Scientist: The residue that catches my eye on our target, the Vibrio acyl-coenzyme A thioesterase THEM4, is a strand glutamate that meets a pair of the nanobody's arginines.

The target sequence is: MFIHTPINHQQCAVCCQPFFNSHSVIQFRVMSDGGVLGEIVATEKVQGYQGVMQGGAISALHDTAMTHCLFSRNVCAMTAQLNVRFIKPVPLHTLIQVEAHCVKSKRGLYVLQSSIFINGQCYSTAEAKFMEHRCTA

The starting nanobody is: DVQLQESGGGLVQAGGSLRLSCAASGSVDDFWLLGWWRQAPGKEREFVARINNVGAIRLADSVKGRFTISIDSAENTLALQMNRLKPEDTAVYYCFALDDEAYWGQGTQVTVSS

Predicted complex (target, then binder):
């Protein structure tokens, strides 16, 4: 099932509008293990060096995936720390899969991890800490 | 440095089964990702299966329903159970581990005869 954004997140530049390309909004679904999966093709809109995705856009992809993992658990939270590892340059015009899962949670602090794959190969990883915030209507 | 060593490869008839193991010098429970890739002669290395550090499993479409990936914490090994093998499964199979760096095993040959 696709994950719906809470009302206070419906103006998000990354996940509620075309961000990685000009024509589609990234959507996330819950996997059977409780993680989330999103798929998107990046275009020159988010290019860094020639033919590759800009590092900040890669970071935004990780963040939105982890945020949607929290949404799937009815949790709204703000990113407090984001650590991104860039393993291989992410090419444009290729189907990208991003997966996120929750590693631990305690008293409104959530630690999540995210991985970006193309054809099963890992191109980037991220770990982030989120601080719970109310989903205000 | 992490050392990875595959075992369990061999020759098998189509429809048969094999179980591959990968022994690691570090704890298998400490990696971001563990997985199996394979490479047939003249082809690029391709993804087969992976398991992440919370137990989430992903399989290539070509092996879903036939292959199972698992971690044996007591033996400190990563395993790949391969059932209903087909000639197109013939390849060198590589164990892969990711933490701060990527590590590859030396590979084990699997040959499936028709």
């Amino acid at each position: 099932m696709f994950i719906h954004t809470p009302i206070n997140h419906q103006q998000c530049a990354v996940c509620c509008q075309p961000f990685f390309n000009s024509h589609s909004v990234i959507q996330f679904r819950v996997m059977s293990d409780g993680g989330v999966l999103g798929e998107i093709v990046a275009t020159e809109k988010v290019q860094g060096y020639q033919g590759v995705m800009q590092g900040g856009a890669i970071s935004a992809l990780h963040d939105t995936a982890m945020t949607h993992c929290l949404f799937s658990r009815n949790v709204c939270a703000m990113t407090a720390q984001l650590n991104v590892r860039f393993i291989k340059p992410v090419p444009l015009h290729t189907l990208i899969q991003v997966e996120a899962h929750c590693v631990k949670s305690k008293r409104g602090l959530y630690v999540l991890q995210s991985s970006i794959f193309i054809n099963g190969q890992c191109y980037s990883t991220a770990e982030a800490k989120f601080m719970e915030h109310r989903c205000t209507a | 440095d992490v050392q990875l060593q595959e075992s369990g490869g061999g020759l098998v008839q189509a429809g048969g089964s094999l179980r591959l193991s990968c022994a690691a010098s570090g704890s298998v429970d400490d990696f971001w990702l563990l997985g199996w890739w394979r490479q047939a002669p003249g082809k690029e290395r391709e993804f087969v299966a992976r398991i992440n550090n919370v137990g989430a499993i992903r399989l290539a479409d070509s092996v879903k329903g036939r292959f199972t990936i698992s971690i044996d914490s007591a033996e400190n090994t990563l395993a790949l159970q391969m059932n209903r093998l087909k000639p197109e499964d013939t390849a060198v199979y590589y164990c892969f581990a990711l933490d701060d760096e990527a590590y590859w095993g030396q590979g084990t040959q699997v040959t499936v005869s028709s």

Numbering runs sequentially along each chain, with no antibody scheme. How does the binder sit?

Colleague: That glutamate is E99, and the binder's CDR2 meets it with R50 and R58. In CDR1, W32 and L33 lie against the target's strands, while CDR3 reaches its R85 and I87. All the structures and outcomes here are model predictions, untested by experiment.

Scientist: The first mutant has L to M at position 34, a CDR1 residue with no steady contact, and N to D at 52, which in CDR2 hydrogen-bonds to the target's H101. Would that be a step backward?

Colleague: Yes, predicted binding worsens sharply, and no reliable pose emerges. Aspartate may be unwelcome near the target's acidic E99, though either substitution could be responsible.

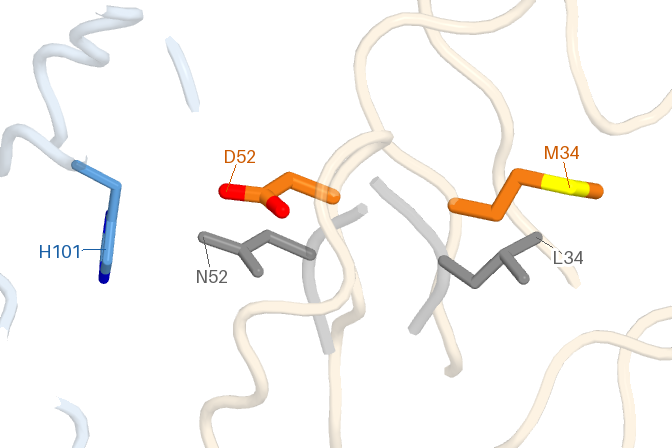
N52D and L34M with the target's H101; in close-ups, old side chains are gray, new ones orange and target residues blue. Throughout, dashed lines are the polar contacts of just the one model drawn; the text goes by what most predictions agree on, which may be fewer bonds.

Scientist: Take R to Y at 50 and R to N at 58. Both arginines form salt bridges with E99. R50 also rests on the target's F117, while R58 pairs with its D33 and touches M31. Up, down, or flat?

Colleague: Far down in the prediction, with no dependable placement. Neutral side chains presumably leave the acidic patch without its partners.

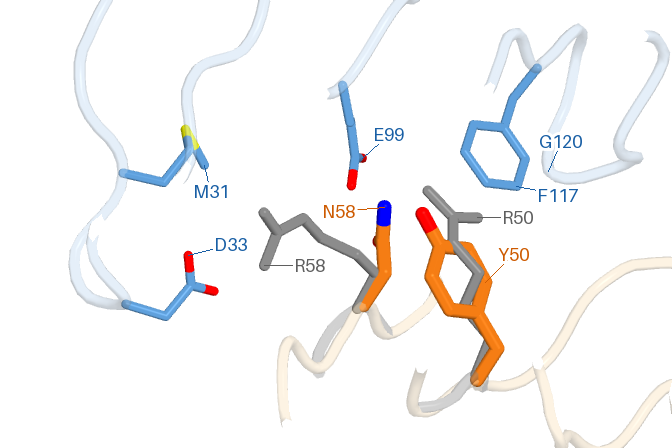
R50Y and R58N overlaid on the earlier pose, with target M31, D33, E99 and F117.

Scientist: Also in CDR2, V54 leans on the target's H101 and A56 on its D33. With V to N at 54 and A to R at 56, is this a stronger binder than the current lead, or a weaker one?

Colleague: A much weaker one, by prediction, and its pose is uncertain. Arginine might seem to suit D33, but it may be too bulky here, or asparagine may replace a useful nonpolar contact.

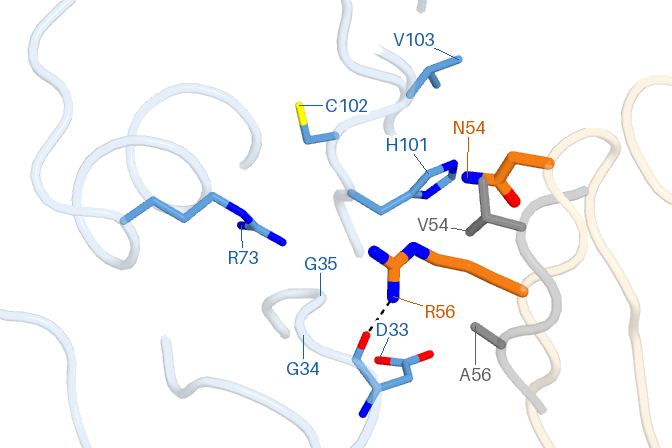
A56R and V54N with target D33, H101 and V103.

Scientist: Say whether binding rises with R to Y at 58, the partner of D33 and E99, plus D to P at 100, which in CDR3 forms a salt bridge with the target's R85.

Colleague: It doesn't; computed binding falls steeply, and the model cannot settle on a complex. Both substitutions remove charge pairs, and proline could also distort the loop.

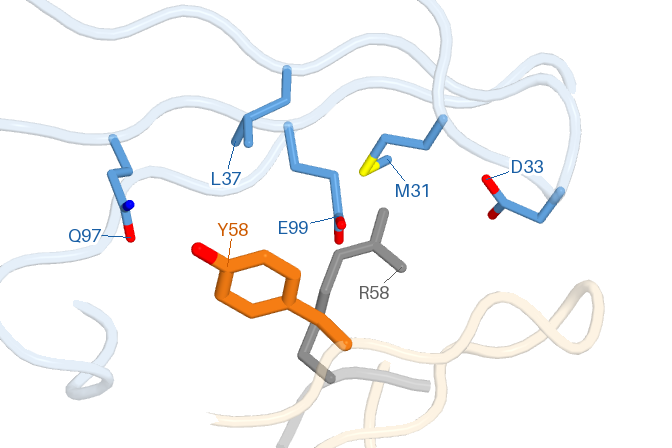
R58Y with target M31, D33 and E99.

Scientist: The binder's D30 in CDR1 and D99 in CDR3 have no steady target contact. Should D to G at 30 with D to K at 99 be avoided?

Colleague: No, it boosts predicted binding and becomes the current lead. G30 still makes no steady contact. K99 forms a backbone hydrogen bond with the target's R85, and D100 trades its salt bridge for the same kind of bond. CDR3 may sit better along that strand, though I can't apportion the credit.

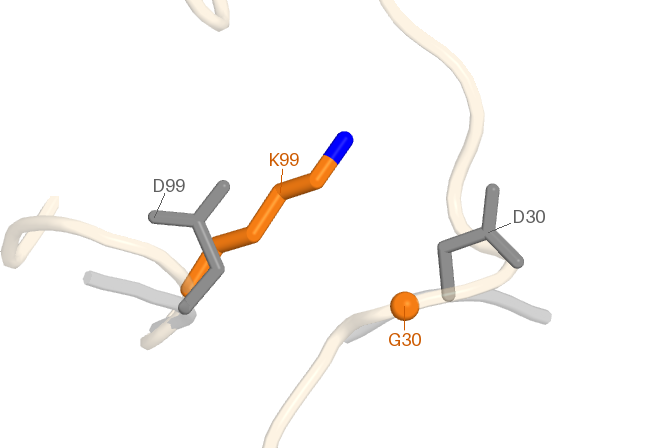
D99K and D30G, with no target residue close enough to draw.

Scientist: CDR2's I57 only grazes the target's D33, while CDR3's L98 nestles against its I87 and C122. How do I to T at 57 and L to F at 98 affect recognition?

Colleague: Recognition suffers in the model. T57 remains marginal, F98 keeps I87 but loses C122, and K99's bond to R85 disappears. The larger ring may push CDR3 out of position.

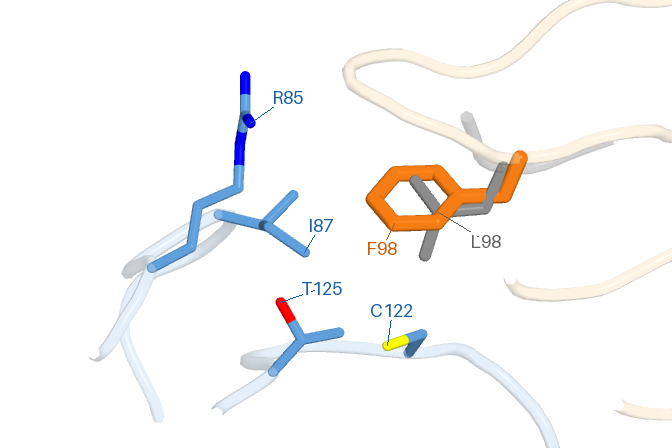
L98F with target R85, I87, C122 and T125.

Scientist: Would N to T at 52 and L to I at 98 be a step backward? The old residues contact H101 and the I87–C122 patch, respectively.

Colleague: Yes, a large predicted one, with no trustworthy pose. Both replacements branch next to the backbone, so shape may matter even where the chemistry is similar.

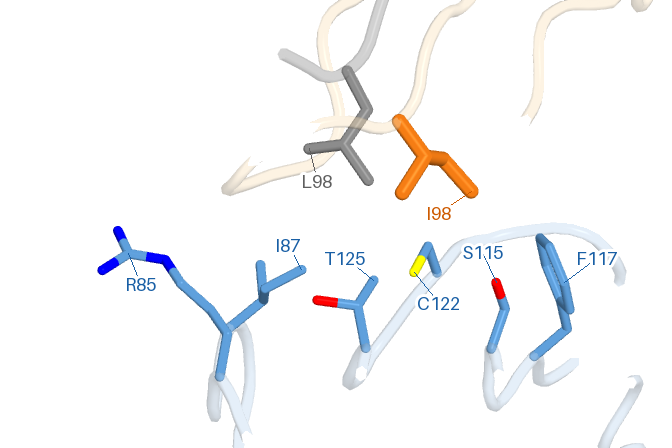
L98I with target I87, F117 and C122.

Scientist: The binder's L33 lies against the target's F117 and C122, and CDR2's N53 hydrogen-bonds to its H101 and Q113. Up, down, or flat for L to P at 33 and N to P at 53?

Colleague: Sharply down, as modelled, without a convincing complex. Proline lacks leucine's reach and asparagine's hydrogen-bonding groups, and it could bend either loop.

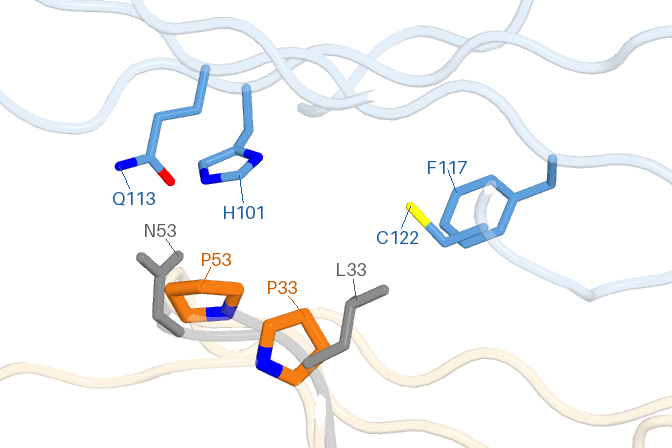
L33P and N53P overlaid on the earlier pose, with target H101, Q113, F117 and C122.

Scientist: Consider V to L at 54, which touches H101, with I to S at 57, which brushes D33. Stronger or weaker than the current lead?

Colleague: Stronger, by prediction, so this becomes the current lead. L54 keeps H101 and extends to the target's V103 and Q113, and A56 now meets H101 too. S57 remains peripheral. Leucine's longer reach is the likelier explanation, although it isn't isolated.

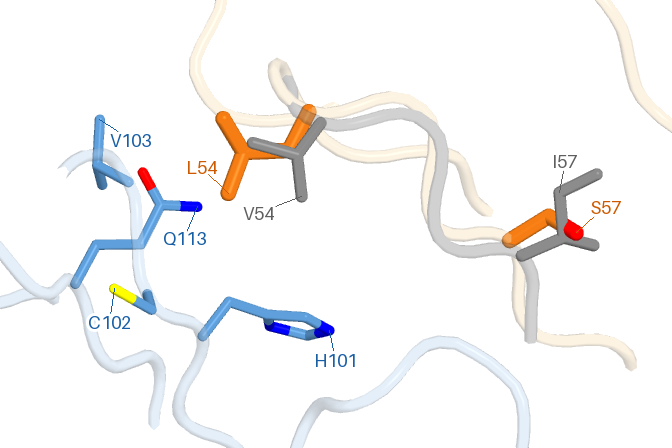
V54L and I57S with target H101, V103 and Q113.

Scientist: N52 now just skims H101 and Q113, while R58 still contacts M31, D33 and E99. Say whether N to Y at 52 with R to L at 58 raises binding.

Colleague: It doesn't; expected binding drops heavily, and the placement is unreliable. Leucine cannot pair with the acids, and tyrosine may crowd the interface.

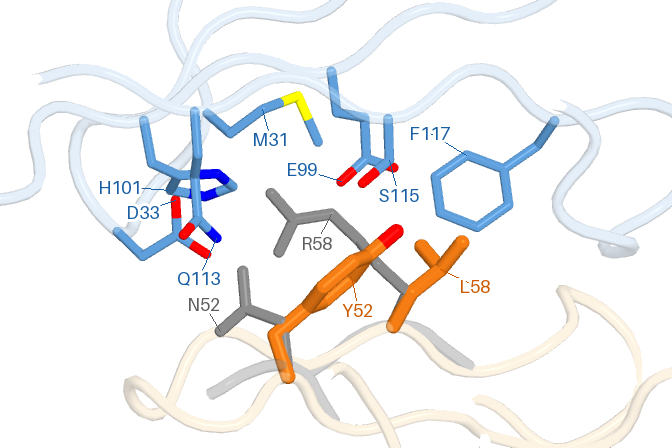
R58L and N52Y overlaid on the earlier pose, with target D33, E99, H101 and Q113.

Scientist: W32 covers the target's Q113, T125 and A126 and hydrogen-bonds to its S115, while S57 hardly meets D33. Should W to R at 32 with S to I at 57 be avoided?

Colleague: Yes, predicted binding drops. R32 keeps Q113, T125 and the S115 bond, and hydrogen-bonds to the backbone of the target's S114 and A126. But I57 has no steady contact, A56 loses D33, and K99 loses R85. The added hydrogen bonds may not make up for tryptophan's broad face.

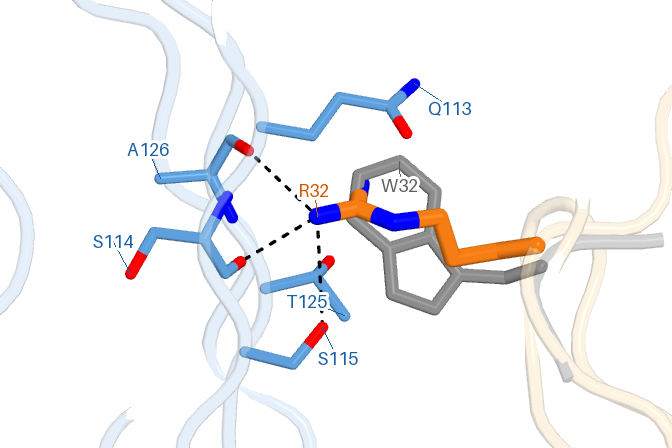
W32R with target Q113, S114, S115, T125 and A126.

Scientist: L54 spans H101, V103 and Q113, and L98 sits on I87 and C122. Help me understand what L to V at 54 and L to F at 98 do to recognition.

Colleague: It suffers badly in the prediction. V54 retains only H101, and F98 exchanges C122 for T125. N52 and N53 regain hydrogen bonds to H101, but A56 loses that residue and K99 loses R85. Both leucines seem to fit better than their replacements.

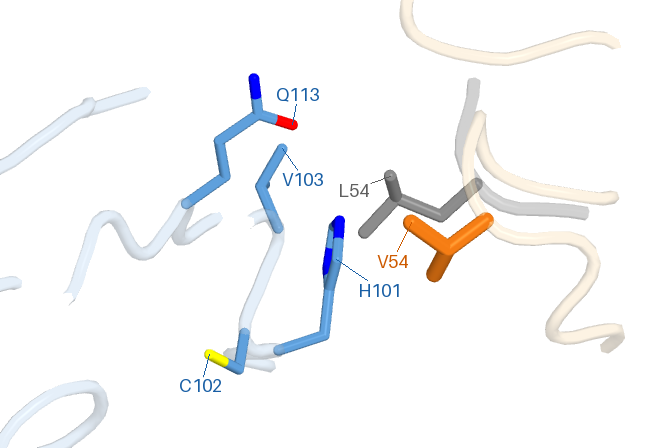
L54V with target H101, V103 and Q113.

Scientist: What about N to V at 52, lightly touching H101 and Q113, with L to Y at 54, on H101, V103 and Q113? A step backward?

Colleague: Yes, modelled binding is far worse, and no pose is dependable. Tyrosine may overshoot the space leucine fills, or the loop may need asparagine at 52.

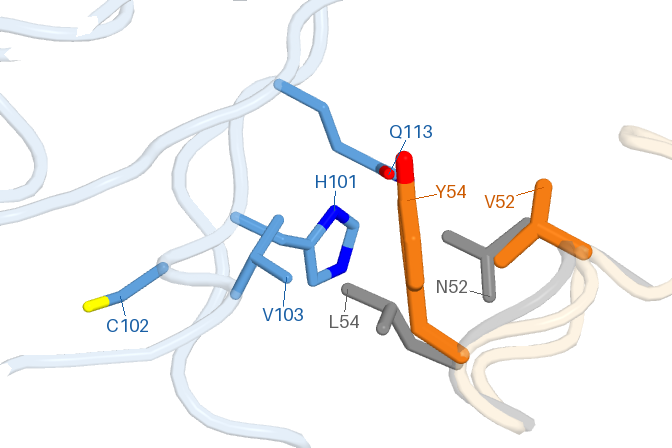
L54Y and N52V overlaid on the earlier pose, with target H101, V103 and Q113.

Scientist: L33 contacts F117 and C122, and K99 has its backbone bond with R85. Up, down, or flat after L to Y at 33 and K to I at 99?

Colleague: Down, the model says. I99 keeps the backbone bond. Y33 keeps F117 and hydrogen-bonds to S115, but gives up C122, while W32 loses its own S115 bond and L54 loses Q113. Tyrosine may be displacing its neighbour from a shared partner.

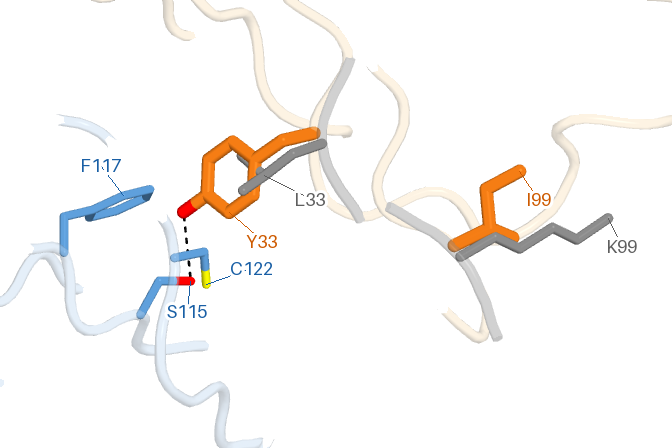
L33Y and K99I with target S115, F117 and C122.

Scientist: Another mutant has L to T at 33, against F117 and C122, and R to Y at 58, against M31, D33 and E99. Stronger or weaker?

Colleague: Much weaker in the prediction, with no credible pose. Threonine probably covers less of the nonpolar patch, and tyrosine cannot supply arginine's charge.

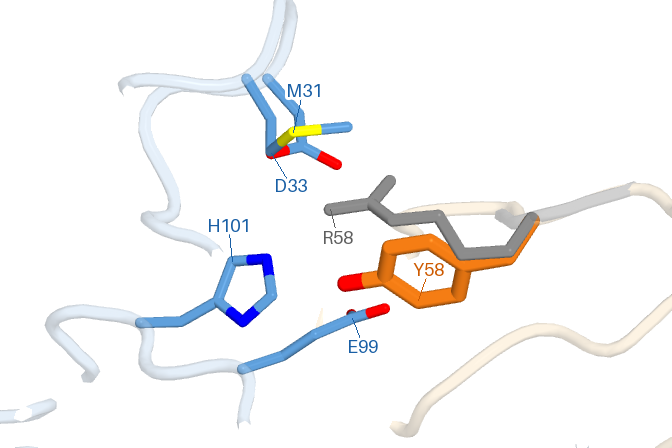
R58Y overlaid on the earlier pose, with target M31, D33 and E99.

Scientist: N53 now hydrogen-bonds to Q113, and D100 has a backbone bond with R85. Say whether N to L at 53 with D to G at 100 raises binding.

Colleague: It doesn't; computed binding falls a long way, and the complex is poorly defined. Leucine's side chain cannot hydrogen-bond to Q113, and glycine may leave CDR3 too flexible.

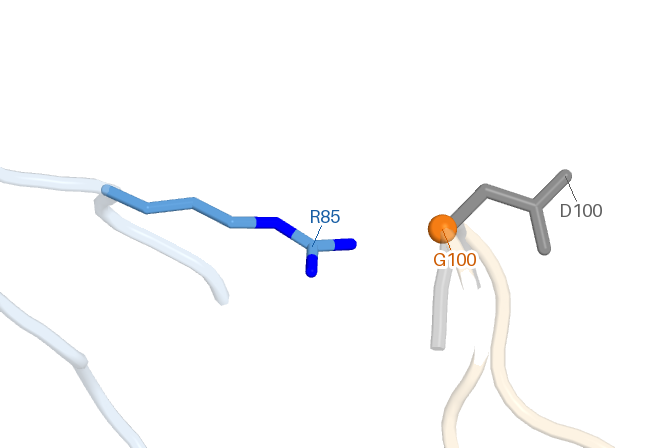
D100G overlaid on the earlier pose, with target R85.

Scientist: In CDR3, D100 has that R85 bond and A102 has no steady contact. Should D to S at 100 with A to E at 102 be avoided?

Colleague: No, predicted binding improves, making this the current lead. S100 preserves the backbone bond, which evidently doesn't require an acid, and E102 forms a salt bridge with the target's K88. That new charge pair plausibly helps, though serine could contribute.

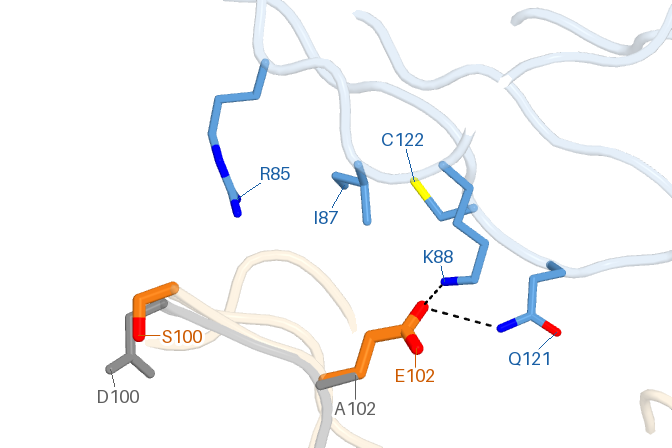
A102E and D100S with target R85, I87 and K88.

Scientist: Which design comes out best overall?

Colleague: That one, which is predicted to bind far better than the start, with a confidently modelled interface. It carries G30, L54, S57, K99, S100 and E102.

Its sequence is: DVQLQESGGGLVQAGGSLRLSCAASGSVDGFWLLGWWRQAPGKEREFVARINNLGASRLADSVKGRFTISIDSAENTLALQMNRLKPEDTAVYYCFALKSEEYWGQGTQVTVSS

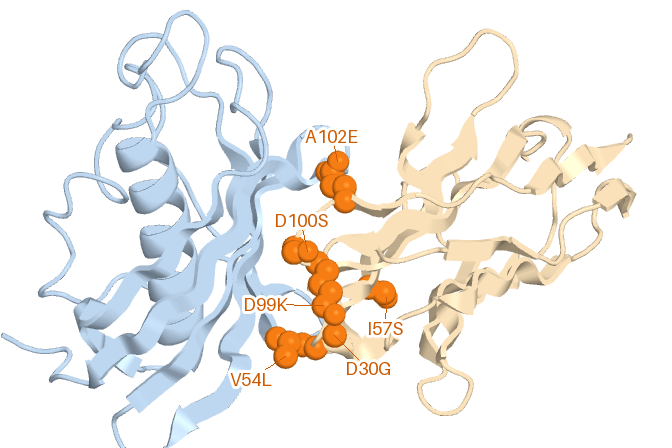
The final complex, with the target pale blue, the binder pale orange and side chains that differ from the start as orange spheres.

Scientist: So what does this target want from a binder?

Colleague: The predictions favor arginines at binder positions 50 and 58, facing the target's acidic E99 and D33. They favor leucines at 33 for F117 and C122, at 54 for H101, V103 and Q113, and at 98 for I87 and C122. Tryptophan suits 32, covering Q113 and T125 while bonding to S115. CDR2 does best with asparagines at 52 and 53 and a small residue at 56, and framework residues W37 and F47 add contact around the target's G120. In CDR3, the model favors backbone bonds from 99 and 100 to R85, and an acid at 102 for K88.

The predictions disfavor neutralizing those arginines, putting prolines in the contact loops, and swapping the leucines for aromatic rings or side chains that branch next to the backbone. Every mutant pairs its substitutions, so each single-position preference remains an inference.